# Fitting a nanobody to a PDDEXK-like domain

A tyrosine sits on a helix of the target, with hydrophobic neighbours beside it and acidic residues on either flank. The target is a putative exodeoxyribonuclease 8 PDDEXK-like domain-containing protein from Lactobacillaceae, and the binder is a 119-residue nanobody whose three CDR loops all meet this tyrosine.

Target sequence: MAKRYMSNSVYQYFLKCEANALFNLENPSIDEEPATPLLVGNYVHSYFESVESHESFVNKYSQFKNSSGKVKDLIHTKKGLRSDFQTAENMIKRLDDDDLFQYFYNDEDCEKESIVTGNMFGVPWKGKIDSLNVQKGYFCDIKTVDDLNKKHWSVDDHQWVSFFKDRHYATQMGMYKKMLQGMYHKPFSCYVFAVDKTQGNGLAAIEVPFEDMTEAVTSVEEHLPRVVQVEKHEAEPTRCEHCEYCKSTRQLTGFITDPEELIY

Starting nanobody: QVKLQESGGGLVQPGGSLRLSCASSVPISSFNAMGWYRQAPGKQRELVAGIIRSGYIEYADSVKGRFTISRDDAKNTVFLQMNSLTTEDTAVYYCNARNVRRGRRYEYWGQGTQVTVSS

The tyrosine is target Y103. Numbering runs sequentially along each chain, without an antibody scheme, and every substitution is in the binder. The structures and effects on binding come from a prediction model, so they are presumably sensible guesses, but none is measured.

## CDR2 and the basic residues of CDR3

Binder Y56 rests against target L100 and F104, while binder R101 only grazes target D96 and Q102. What do the conservative substitutions Y56F and R101K do?

Result: The pair is predicted to strengthen binding, and this candidate becomes the running best. F56 keeps both hydrophobic contacts, so the hydroxyl seems dispensable, and K101 forms a salt bridge with target D97. Either change could account for the gain.

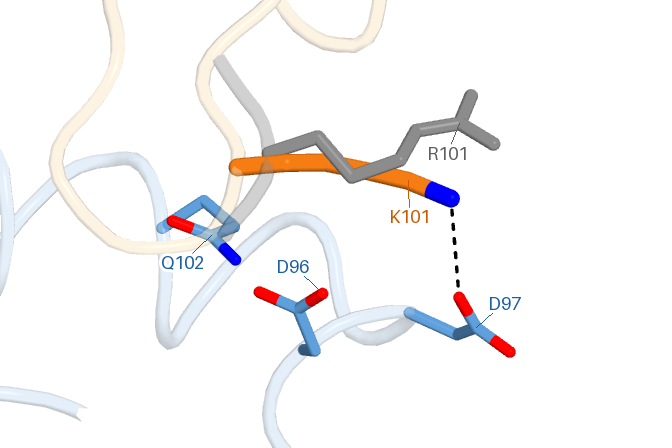
R101K beside target D96, D97 and Q102, with the old side chain gray, the new one orange and target residues blue. The close-ups each come from a single predicted structure, whose polar contacts are dashed; some don't hold up in repeat predictions, and the text doesn't count them.

Binder I52 nestles among target D99, L100 and Y103. Binder R102 hydrogen-bonds to target Y47 and lies against it and V51, while binder G103 has no steady partner. How does a candidate with I52R, R102N and G103Q fare?

Result: It is far less likely to bind, by the model, which cannot place it reliably. Plausibly, a long charged arginine suits the isoleucine's greasy niche poorly, and asparagine is too short to reach target Y47.

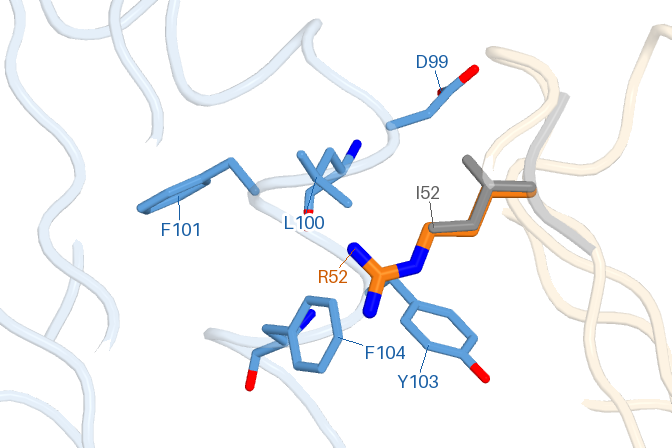
I52R, laid onto the earlier pose, among target D99, L100, Y103 and F104.

Binder R98 forms a salt bridge with target D107. Binder R105 hydrogen-bonds to the backbone of target N106 and lies along D107 and E108. What if R98A and R105N join I52F, in the niche beside target L100?

Result: The modelled interface deteriorates sharply, leaving no trustworthy pose. Removing two positive charges from an acidic loop is one likely cause, and crowding by phenylalanine is another.

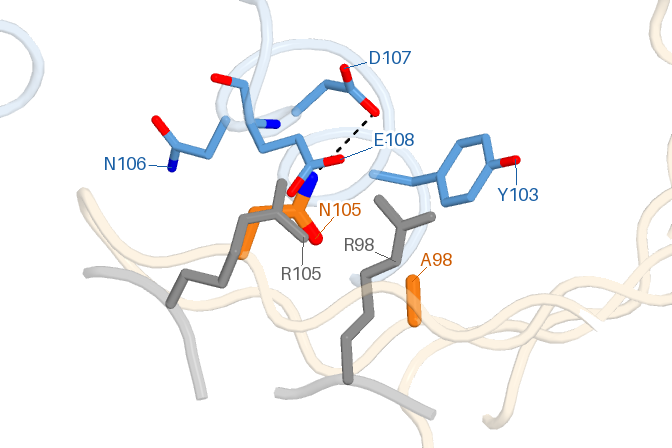
R105N and R98A with target Y103, N106, D107 and E108.

Binder R53 pairs its charge with target D99, and binder F56 covers target L100 and F104. What follows from R53K and F56G, with R105F at the acidic loop?

Result: Binding is predicted to weaken greatly, and the nanobody's placement becomes uncertain. Lysine keeps the charge, but glycine gives up a whole ring and phenylalanine has no side-chain hydrogen-bond donor. Any of the three may contribute.

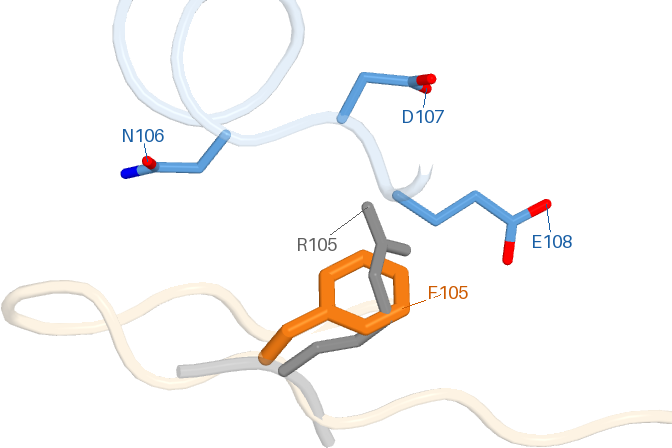
R105F, laid onto the earlier pose, beside target N106, D107 and E108.

## The flanks at target D99 and N106

Binder A33 touches target Y103, binder S54 skims target D99, and binder R105 still holds the backbone of target N106. Where do A33G, S54V and R105Q lead?

Result: The model makes this candidate less likely to bind. V54 settles against target D99, but G33 and Q105 hardly reach their partners. The lost methyl group and arginine contacts apparently outweigh what valine adds.

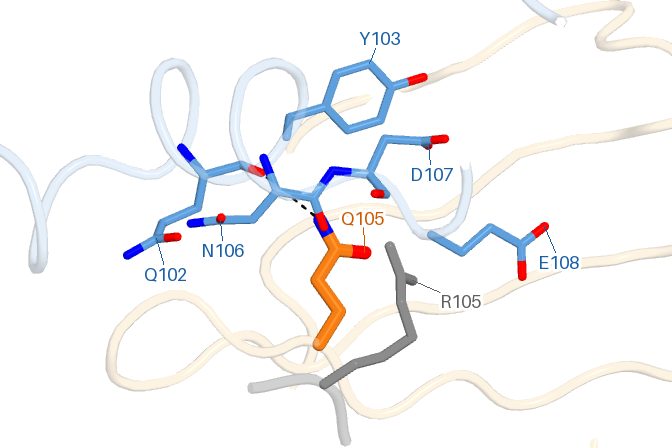
R105Q with target Q102, Y103, N106, D107 and E108.

Binder arginines 53, 102 and 105 engage target D99, Y47 and N106, respectively. What happens with R53W, R102K and R105Q?

Result: Predicted binding weakens severely, with no dependable pose to inspect. Tryptophan cannot form the salt bridge, glutamine is uncharged, and lysine lacks arginine's flat hydrogen-bonding head, so several losses may add up.

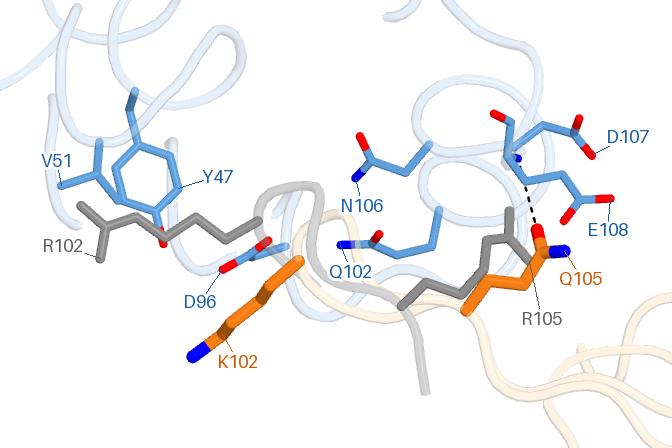
R102K and R105Q with target Y47, V51, N106, D107 and E108.

Binder S54 sits at the edge of target D99, while binder R102 and R105 hydrogen-bond to target Y47 and N106. How does the site receive S54T, R102L and R105T?

Result: The modelled interface deteriorates, and the pose shifts. T54 meets target D99, but L102 has no lasting contact and T105 only brushes target N106. Binder Y37 gains a hydrogen bond to target K136, while binder K101 loses its salt bridge. The two arginines may help hold CDR3 in position.

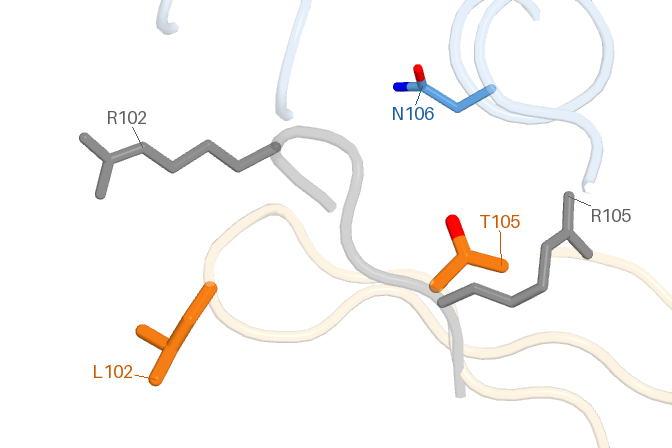
R102L and R105T near target N106, with the old binder laid onto the new pose.

## Around target Y103

Binder E58 touches target Y103 and hydrogen-bonds to it, binder V100 leans on target N106, and binder S29 has no regular contact. What comes of S29T, E58D and V100T?

Result: This candidate is more likely to bind, by the model, and its substitutions join Y56F and R101K in the running best. D58 keeps both interactions with the tyrosine, T100 now rests on target Q102, and T29 stays free. The salt bridge from binder K101 to target D97 drops out. A shorter acid might make the same bond with less flexibility to lose, but its share is not isolated.

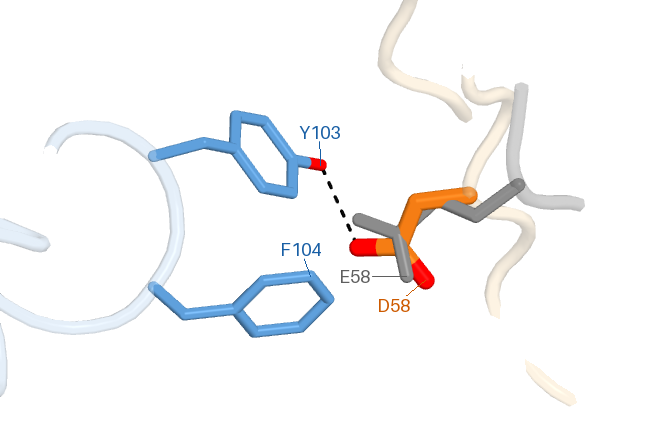
E58D beside target Y103 and F104.

Binder R98 bridges to target D107, while binder E107 lies near the like charge of target E108. What is the effect of R98K with E107S?

Result: Predicted binding is about unchanged, and the running best stays. Both new side chains just skim target E108, and the salt bridge is gone. Relief of charge repulsion may offset that loss, or the bridge may matter little.

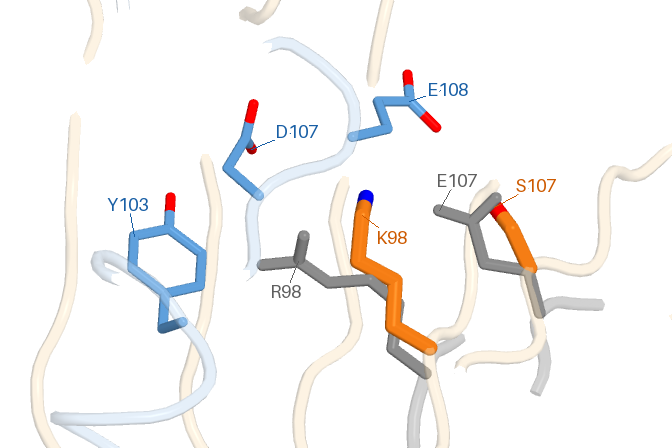
R98K and E107S with target Y103, D107 and E108.

## The CDR3 tip and the CDR2 patch

Binder I57 makes no steady contact, and binder G103 now offers a backbone hydrogen bond to target D96. What do I57A and G103I bring?

Result: The modelled interface improves, and both substitutions carry forward. I103 lies against target F48 and S50. Binder D58 also reaches target F104, binder R98 bonds to the backbone of target Y103, and binder K101 meets target D96. New packing by isoleucine is the likeliest explanation, though A57 may contribute.

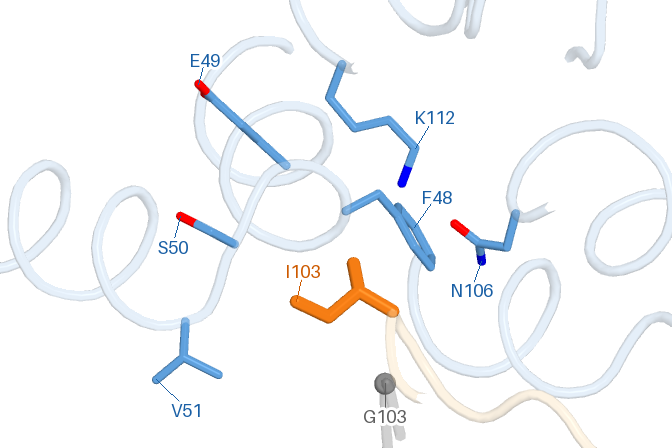
G103I near target F48, E49, S50 and V51, with the old binder laid onto the new pose.

Between them, binder I52 and F56 cover target D99, L100, Y103 and F104. How do I52P and F56L compare?

Result: They are predicted to weaken binding greatly. P52 keeps target D99 and Y103 but loses L100, which L56 scarcely reaches. The contact from position 56 to target F104 goes too, as does binder N32's hydrogen bond to target D99. These smaller side chains probably leave the patch underfilled, and proline may strain the loop.

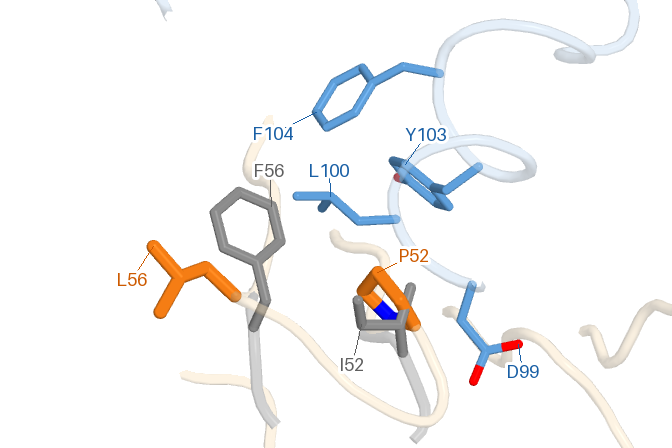
I52P and F56L with target D99, L100, Y103 and F104.

Binder N32 hydrogen-bonds to target D99, binder I52 reaches target L100, and binder R98 engages target Y103 and D107. What about N32V, I52P and R98S together?

Result: By the model, binding becomes much less likely. V32 touches target D99 without the hydrogen bond, P52 again misses target L100, and S98 has no stable partner. Binder K101 also loses the salt bridges it makes to target D96 and D97 in the running best, suggesting that the disturbance spreads.

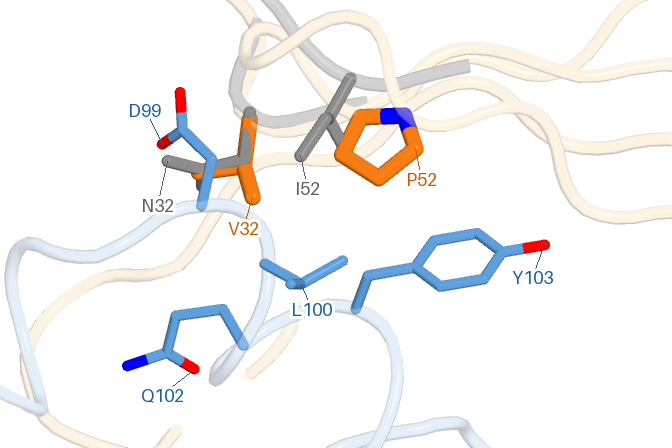
I52P and N32V with target D99, L100, Q102 and Y103.

Binder D58 contacts target Y103 and F104. Binder R102 lies over target Y47 and V51, bonding to the backbone of Y47. Which way do D58Q and R102I move the design?

Result: The modelled interface deteriorates markedly. Q58 preserves the aspartate's contacts, whereas I102 retains only its packing against target Y47. That points toward the loss of arginine, although removing the charge at position 58 could also matter.

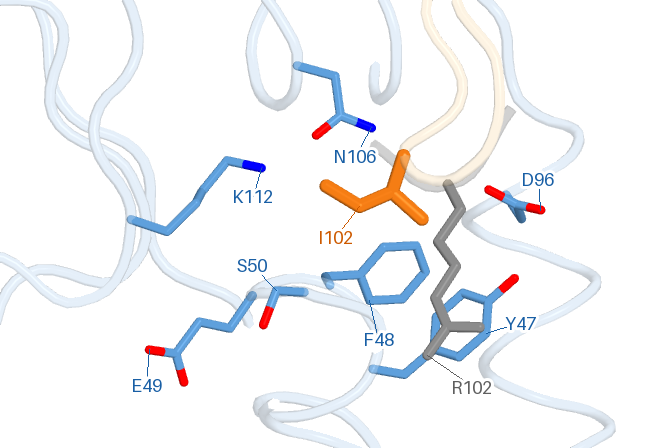
R102I with target Y47, F48, D96 and N106.

Binder R104 and Y106 sit in CDR3 without any consistent target contact. What happens with R104D and Y106K?

Result: Binding is predicted to strengthen, and the candidate becomes the running best. Neither new residue has a steady partner on the target, so the contacts do not explain the gain.

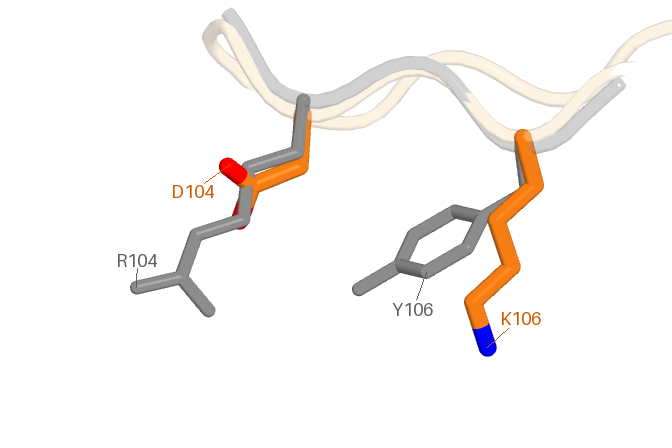
R104D and Y106K, with no target residue near enough to draw.

## The whole interface

The overall best design carries S29T, Y56F, I57A, E58D, V100T, R101K, G103I, R104D and Y106K. By the model, it is far more likely to bind than the start, and its interface is predicted with confidence.

Final nanobody: QVKLQESGGGLVQPGGSLRLSCASSVPITSFNAMGWYRQAPGKQRELVAGIIRSGFADYADSVKGRFTISRDDAKNTVFLQMNSLTTEDTAVYYCNARNTKRIDRKEYWGQGTQVTVSS

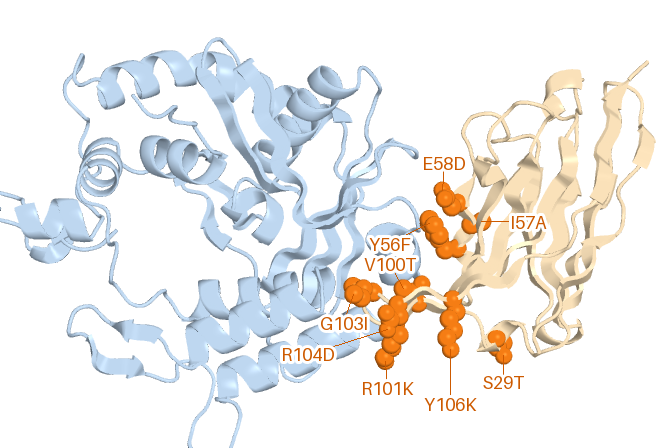
The final complex, with the target pale blue, the binder pale orange and side chains that differ from the start as orange spheres.

So what does this target want? The predictions favor well-filled hydrophobic cover over target L100, Y103 and F104, supplied by binder A33, I52 and F56. Around that core, binder D58 and R98 hydrogen-bond to target Y103, and binder N32 and R53 hold target D99.

In CDR3, they favor long basic side chains: binder K101 by target D96 and D97, binder R105 along target N106 to E108, and binder R102 on target Y47. A hydrophobic residue at binder position 103 adds packing on target F48 and S50.

They disfavor candidates that put proline, arginine or phenylalanine at binder position 52, remove the ring at 56, or replace R53, R102 or R105. At binder position 98, lysine is tolerated alongside E107S, whereas alanine and serine appear only in candidates predicted to be much weaker. Because every candidate combines substitutions, each of these single-position preferences remains an inference.